The target is LOB domain-containing protein 11 from Lamiales.

Target sequence: MEYSEQTTAIATAEPSPSAVSPTSSSSPPSSPPSPPVILSPCAACKILRRRCVEKCVLAPYFPPTEPLKFTIAHRVFGASNIIKLLQDP

Starting minibinder sequence: DEFEEPVDEIIEILKENDDAEEAADKIEEVLKDYSKKDILRILIEVLVEIENGDLDDEEVEKYKRWLREFFNRLL

Predicted starting complex, target first:
């Protein structure tokens, strides 16, 4: 029966678990971002050892070219207090 | 610099006063019309000027402490 041998190929191709809808969007630290290879952390994020994102609240005040500004401000005021001040509506 | 006048006034207040609370009251008056974001920029420039100035280490640490006390009023 030539027909029955040819149908075996069909059976292997149709596990249709339906969809995958794994949507863990709130997640994890991702791998390096696809294009932003030129992103330099501000002095604050560099010293705090955290990722400096585009909308970093500290970046406008602590450019990477002036690390002394954050070193002094952090020692005197504390990073959490600086962030609190800057986030206060 | 954009905030040269208030920076210079605050440094003068620090040098002319003997009491941290009195200095903080005067600094608050200088800064009353500035936003909190601009106040942060001003205080950072004050700290940089103090660090780069001719003050001895004890005066530098005193004024840093006084500026911290003023900053805490804003929180």
């Amino acid at each position: 029966m030539e027909y029955s041998e040819q149908t075996t190929a069909i059976a292997t191709a149709e596990p249709s678990p339906s969809a995958v809808s794994p949507t863990s969007s709130s997640s994890p630290p991702s791998s390096p971002p696809s294009p932003p290879v030129i992103l330099s952390p501000c002095a604050a994020c560099k010293i705090l050892r955290r990722r400096c994102v585009e909308k970093c609240v500290l970046a406008p005040y602590f450019p990477p070219t002036e690390p002394l500004k954050f070193t002094i401000a952090h020692r005197v005021f504390g990073a959490s207090n600086i962030i609190k001040l800057l986030q206060d509506p | 610099d954009e905030f040269e006048e208030p920076v210079d006034e605050i440094i003068e207040i620090l040098k002319e006063n003997d009491d941290a609370e009195e200095a903080a009251d005067k600094i608050e008056e200088v800064l009353k019309d500035y936003s909190k974001k601009d106040i942060l920029r001003i205080l950072i420039e004050v700290l940089v000027e103090i660090e780069n100035g001719d003050l001895d280490d004890e005066e530098v640490e005193k004024y840093k402490r006084w500026l911290r006390e003023f900053f805490n009023r804003l929180l």

All structures and effects on binding described here are computed predictions, not measurements.

What does K37W+L40W+L43I+F71Y do to the starting binder?

It is predicted to be very harmful. In the starting binder, which serves as the parent, K37, L40 and L43 of helix 3 together cover target Y61, F77 and L86, while F71 of helix 4 lies against target F77, N81, I82 and L85. The mutant cannot be placed reliably on the target. Its larger rings may crowd this mostly nonpolar patch, but no single mutation can be blamed.

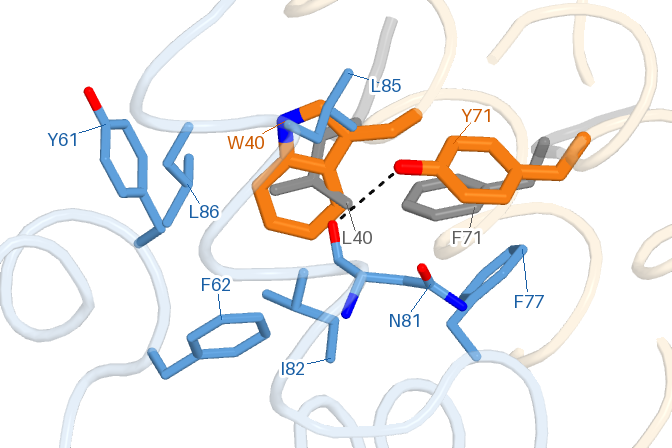
Binder mutations L40W+F71Y, with old side chains in gray, new ones in orange, and target residues including Y61, F77 and L85 in blue. Dashes in these pictures mark polar contacts in a single prediction; the text follows the consensus of the predictions, so the two can differ.

How does L47R+F71L fare?

The calculation strongly disfavors it. Binder L47, on helix 3, normally rests against target I72, V76 and F77, and the mutant has no dependable binding position. Arginine probably suits those hydrophobic neighbors poorly, since burying a charge is costly, and the binder's F71 ring is lost at the same time.

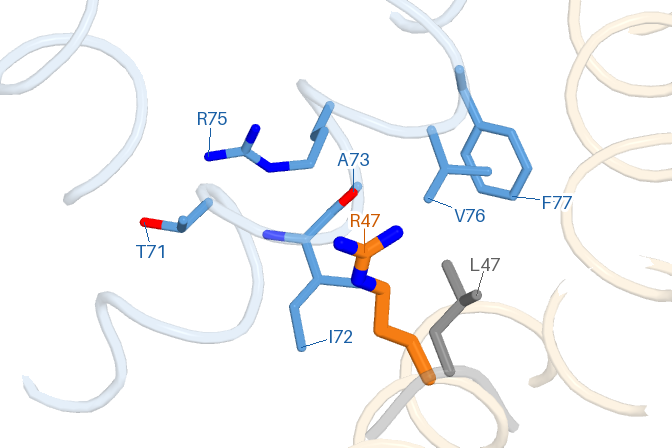
L47R, overlaid on the parent's pose, near target I72, V76 and F77.

What comes of K37R+R41D+E45R+F71L?

This mutant is predicted to be deleterious. The salt bridge to target K69 moves from binder position 45 to the new D41, leaving R45 without a steady partner, and binder R37 reaches target L86 as well as Y61. Binder L71 keeps target F77 and L85 but loses N81 and I82. Although helix 3 gains some packing, that may not make up for the smaller side chain at 71 or the rearranged charges.

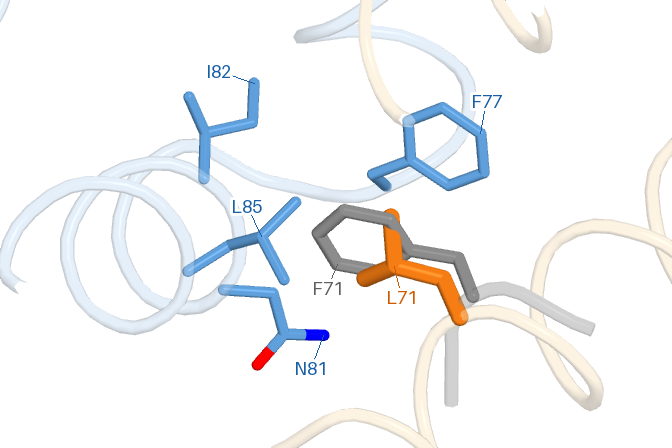
F71L beside target F77, N81, I82 and L85.

What is the effect of L40F+E51H?

The pair is predicted to be beneficial, and this mutant becomes the parent. Where binder L40 meets target Y61 and L86, F40 also reaches F62, F77, I82 and L85. Farther along helix 3, H51 adds target L68 to the existing contact with I72, and binder R41 gains a hydrogen bond to the backbone of target P60. Phenylalanine plausibly fills the aromatic and aliphatic pocket more completely, though the two mutations are not separated here.

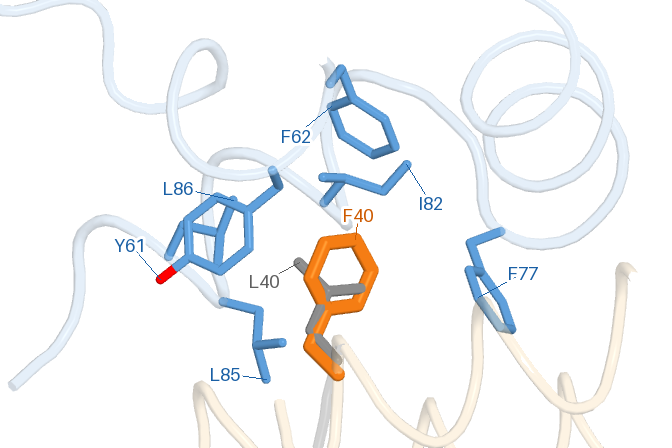
L40F among target Y61, F62, F77, I82, L85 and L86.

How does the new parent respond to F40Y+N72H?

The change is strongly disfavored by the calculation. Binder Y40 hydrogen-bonds to the backbone of target L85 and stays against L85 and L86, but gives up Y61, F62, F77 and I82. Binder K37 and L43 also lose their packing, while position 72 only grazes target N81 with either side chain. The likely cause is the tyrosine hydroxyl, whose need for a polar partner may draw the ring out of the pocket.

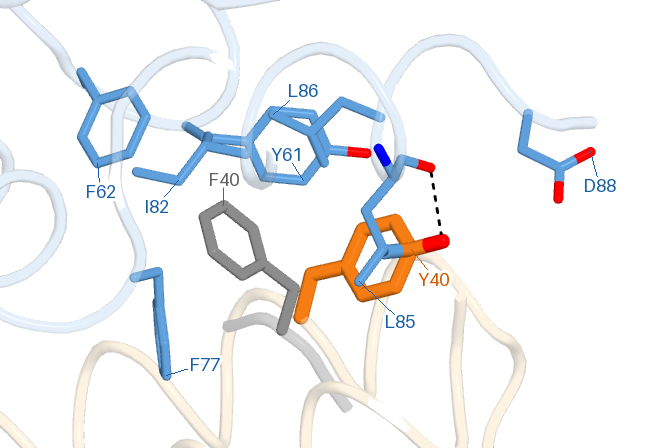
F40Y with target Y61, F62, F77, L85 and L86.

What happens with L47D+H51W?

These mutations are predicted to be highly deleterious. In the parent, binder L47 and H51 cover the hydrophobic stretch formed by target L68, I72, V76 and F77. No trustworthy complex emerges for the mutant. Aspartate would put a negative charge against nonpolar side chains, which seems a likely problem, although the bulky tryptophan may contribute.

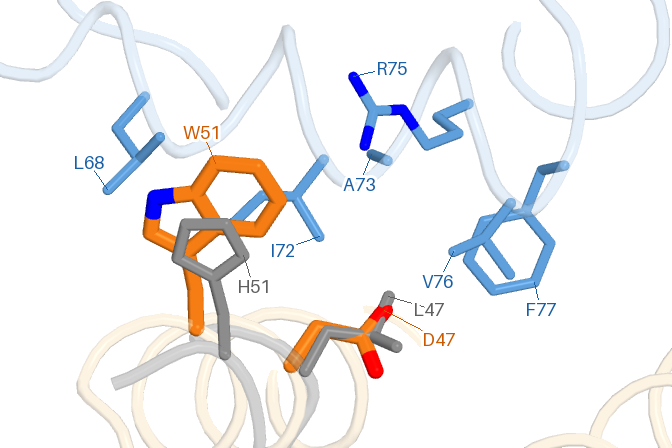
L47D+H51W near target L68, I72, V76 and F77.

And H51L+R68I?

The calculation disfavors this pair. Binder L51 keeps target I72 but loses L68, while binder I68, on helix 4, adds target F77 to its contact with V76. Elsewhere, binder K37 gains contacts with target L86 and D88, but R41 loses its hydrogen bond to target P60 and F71 slips off target I82. Such mixed changes do not identify a cause.

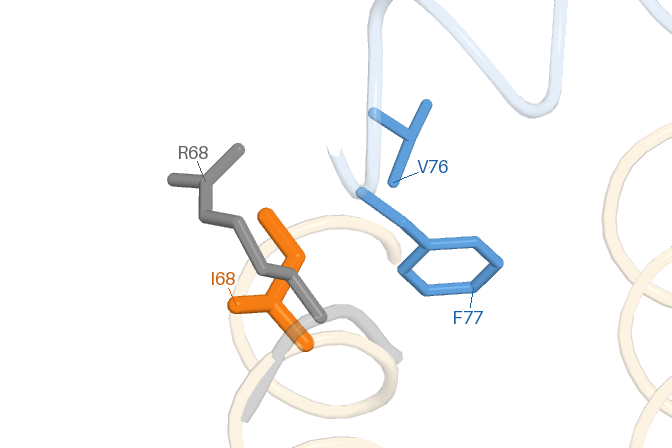
R68I beside target V76 and F77.

Where does E45N+H51E+K64G+L75Q leave the binder?

It is predicted to be about neutral, and the parent is kept. Binder N45 gives up the salt bridge to target K69, and G64 hardly reaches target V76. In exchange, binder E51 pairs with target R75, and binder Q75 and R68 hydrogen-bond to the backbones of target N81 and V76, respectively. Gains and losses around the rim of the interface may roughly cancel.

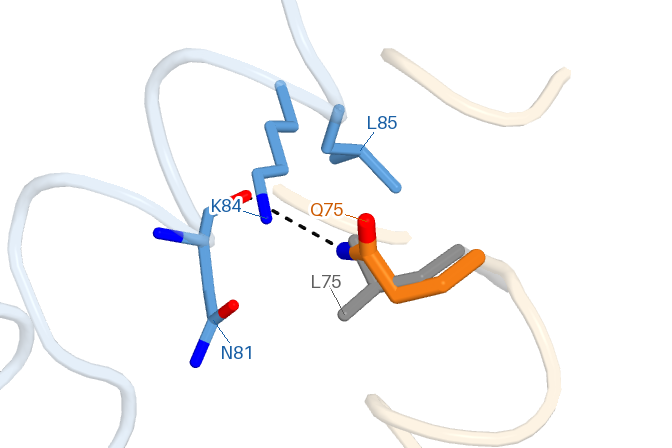
L75Q next to target N81, K84 and L85.

What does E22G+K26R+I44T+L67V do?

This set is predicted to be helpful and is carried forward as the parent. Binder positions 22 and 26, on helix 2, have no lasting target contact before or after. Binder T44 keeps target K69 but loses F62, and V67 settles against target F77, which L67 only brushes. Binder K37 gains target L86 and V48 gains target K69, while L43 largely lets go of target F77. Smaller side chains at 44 and 67 may let the helices seat differently, but the contacts do not show which mutation matters.

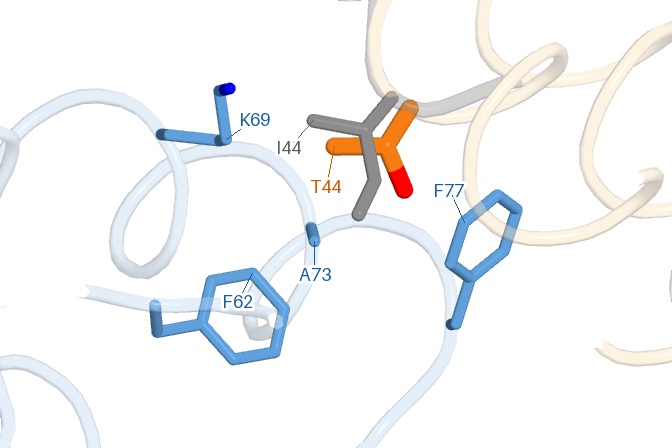
I44T with target F62, K69, A73 and F77.

How does F40L+R41T compare with this parent?

It is predicted to be harmful. Back at binder position 40, leucine still meets target F62, F77, I82 and L86, but misses Y61 and L85. The short T41 also scarcely reaches target Y61, which R41 lies against. Both mutations thus uncover Y61, and the result fits the idea that the pocket prefers phenylalanine.

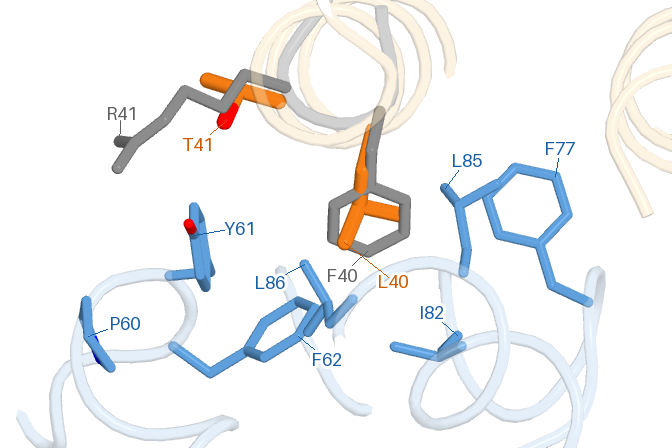
F40L+R41T near target Y61, F62, F77 and L85.

What about F40L+R41N+L43R+R68Y?

The calculation disfavors it heavily. The parent's F40 and R41 cover target Y61, its L43 lies at the edge of target F77, and its R68 leans on target V76. The mutant's placement is too uncertain to read contacts from. Shrinking the side chain in the pocket while adding a charge near F77 could undermine the hydrophobic center.

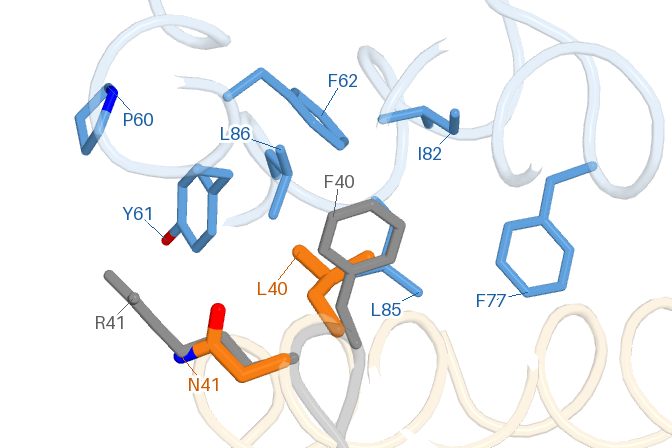
F40L+R41N, superimposed on the parent's pose, with target Y61, F62 and F77.

What follows from R41W+K64W+F71M+L74F?

A large deleterious effect is predicted. Binder W41 keeps target Y61, and W64 extends beyond target V76 to I72 and R75. Near the end of helix 4, however, M71 loses target N81 and F74 fails to hold the contact that L74 makes with target L85. Extra aromatic surface elsewhere apparently does not compensate for disturbing this end of the helix.

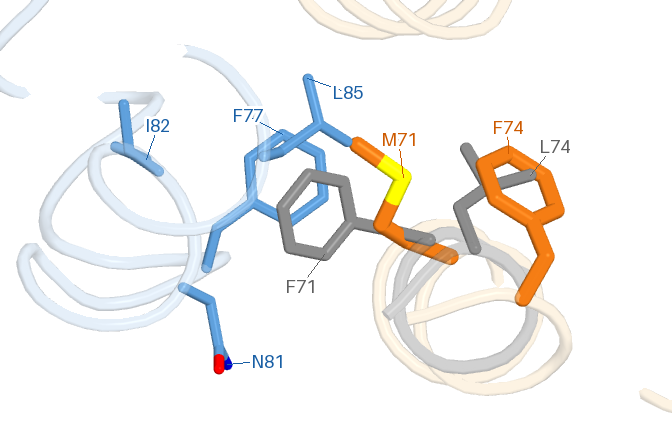
F71M+L74F beside target F77, N81, I82 and L85.

How is E45D+H51Y+F71Y+L74Q judged?

It is predicted to be very harmful. Binder D45 and Y51 preserve the parent's contacts, so the visible losses lie along helix 4 and the tail. There Y71 loses target N81, Q74 leaves target L85, and binder R68 and L75 lose their packing too. Added polarity at 71 and 74 probably matches the surface around target L85 poorly.

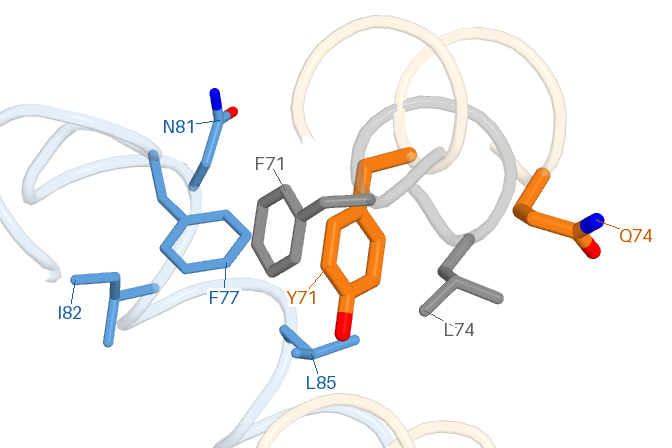
F71Y+L74Q with target F77, N81, I82 and L85.

What does the calculation make of F71D+L75Y?

It strongly disfavors the pair. Binder D71 loses target F77 and L85 and only skims N81. The terminal Y75 finds no steady partner, and the unchanged binder L74 also comes away from target L85. A small charged side chain presumably cannot replace a phenyl ring on this hydrophobic surface, though the tyrosine may share the blame.

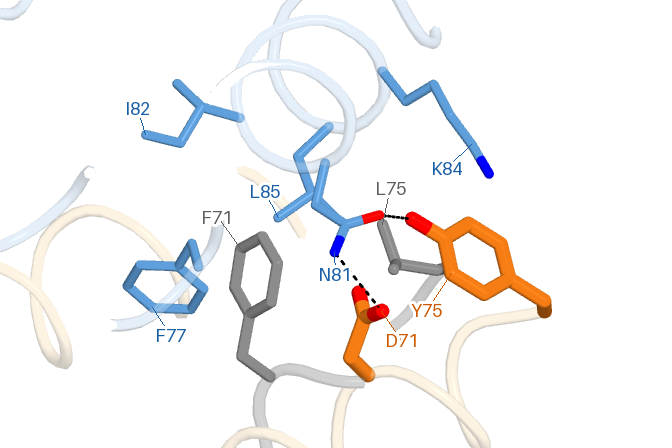
F71D+L75Y near target F77, N81, K84 and L85.

What is the result of L55Y+L75Q?

These mutations are predicted to be harmless but bring no clear gain, so the parent stays. Binder position 55 sits in a loop and does not engage the target with either residue. Binder Q75 only brushes target N81, K84 and L85, whereas L75 rests on N81 and L85. Packing by the last residue therefore seems dispensable.

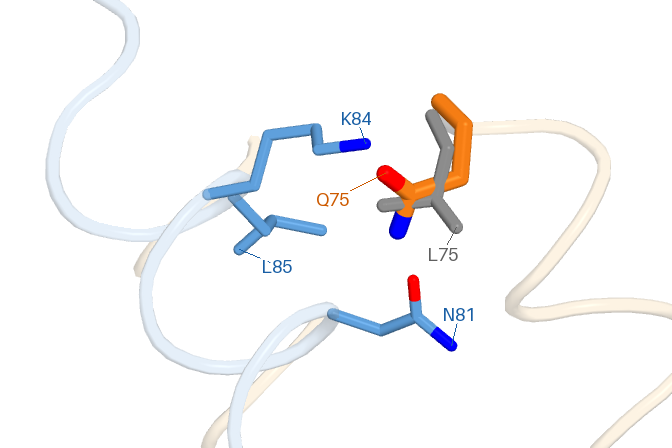
L75Q beside target N81, K84 and L85.

How does K64I+F71I turn out?

The mutant is predicted to be highly deleterious. Binder I64 meets target V76 just as lysine does. Binder I71 keeps target F77 and L85 but loses N81, while F40 loses target Y61 and L74 loses target L85. Hydrophobicity alone seems insufficient at 71, where a short, branched side chain may fail to support the surrounding packing as the flat ring does.

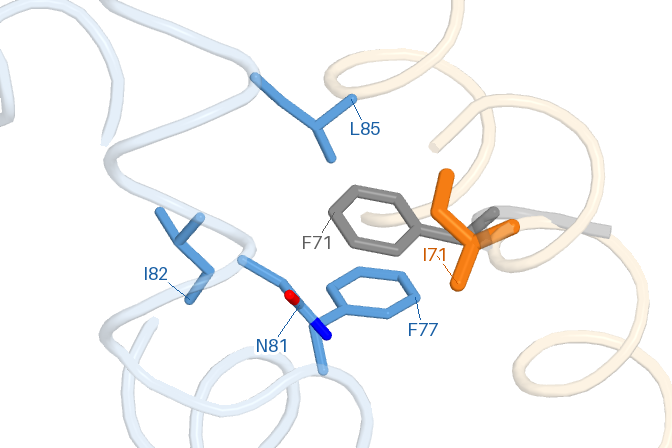
F71I with target F77, N81, I82 and L85.

What if the binder carries K36R+F40Y+L47F+R68K?

That combination is strongly disfavored by the calculation. It yields no reliable bound arrangement, so the fate of the salt bridge from binder K36 to target D88 is unknown. The mutations at 36 and 68 preserve charge, which makes the hydroxyl at 40 and the larger ring at 47, both facing target F77 in the parent, the likelier causes.

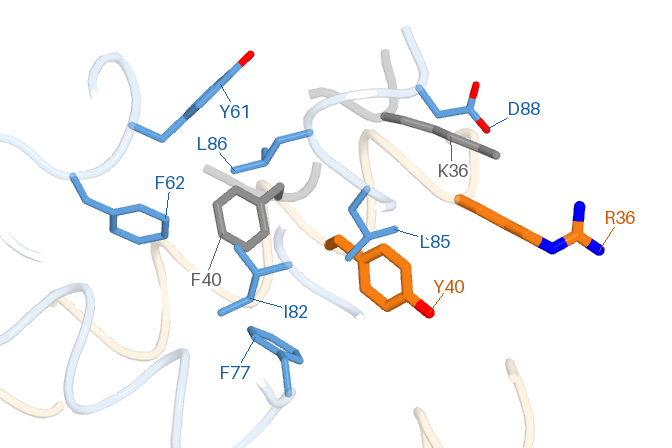
F40Y+K36R near target Y61, F77, L85 and D88.

And with K36S+E45S+L47F+L75F?

The prediction is that they are very harmful. The serines remove the charges with which the binder pairs with target D88 and K69, and phenylalanine at 47 may be too large for leucine's place among target I72, V76 and F77. With no credible complex for the mutant, these explanations cannot be told apart.

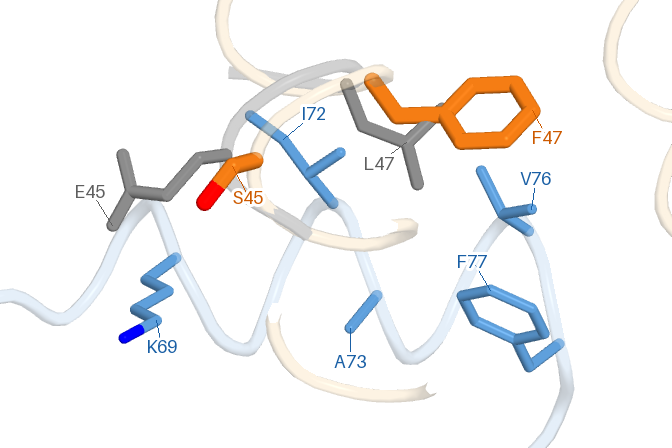
L47F+E45S with target K69, I72, V76 and F77.

What effect does E45K+L47R+F71R+L74F have?

It is predicted to be severely deleterious. Binder K45 would face target K69 with a like charge, and arginines replace the binder's nonpolar L47 and F71, both of which touch target F77. Repulsion and buried charge are plausible causes, but the mutant has no well-defined position on the target to confirm them.

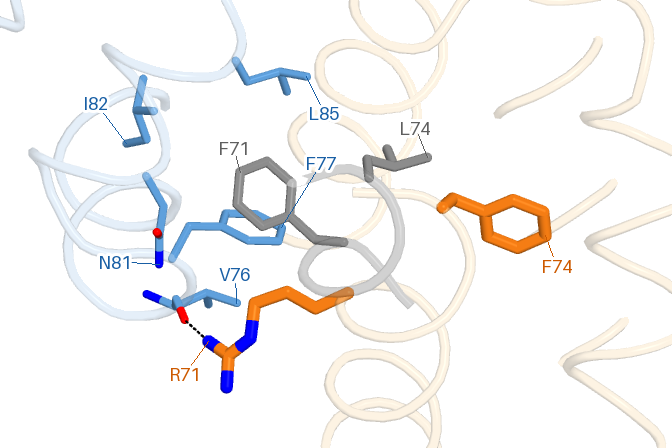
F71R+L74F beside target F77, N81, I82 and L85.

Which design comes out best overall?

It is the parent that combines L40F+E51H with E22G+K26R+I44T+L67V. The calculation strongly favors it over the starting binder, and its interface is predicted with confidence.

Final sequence: DEFEEPVDEIIEILKENDDAEGAADRIEEVLKDYSKKDIFRILTEVLVEIHNGDLDDEEVEKYKRWVREFFNRLL

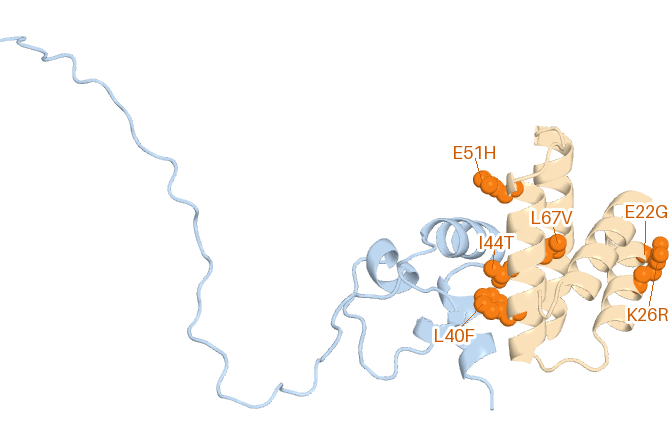
The whole final complex, with the target in pale blue, the binder in pale orange, and side chains that differ from the start as orange spheres.

What does this target want from a binder?

The predictions favor closely fitted nonpolar side chains on helices 3 and 4, gathered around target F77. They prefer phenylalanine at binder 40, in the pocket lined by target Y61, F62, F77, I82, L85 and L86. They also favor keeping leucine at binder 47 against target I72 and V76, and phenylalanine at 71 with leucine at 74 against target L85. Every mutant that replaces one of these residues is disfavored, although each carries other mutations too.

Around that center, the favored design has H51 against target L68 and I72, compact T44 and V67, and salt bridges from binder K36 to target D88 and from binder E45 to target K69. The rim appears more forgiving, since binder positions 45, 51, 64 and 75 can change together with little predicted effect. The predictions argue against charge at 47 or 71, a ring at 47, tyrosine at 40 or 71, and smaller substitutes for either phenylalanine.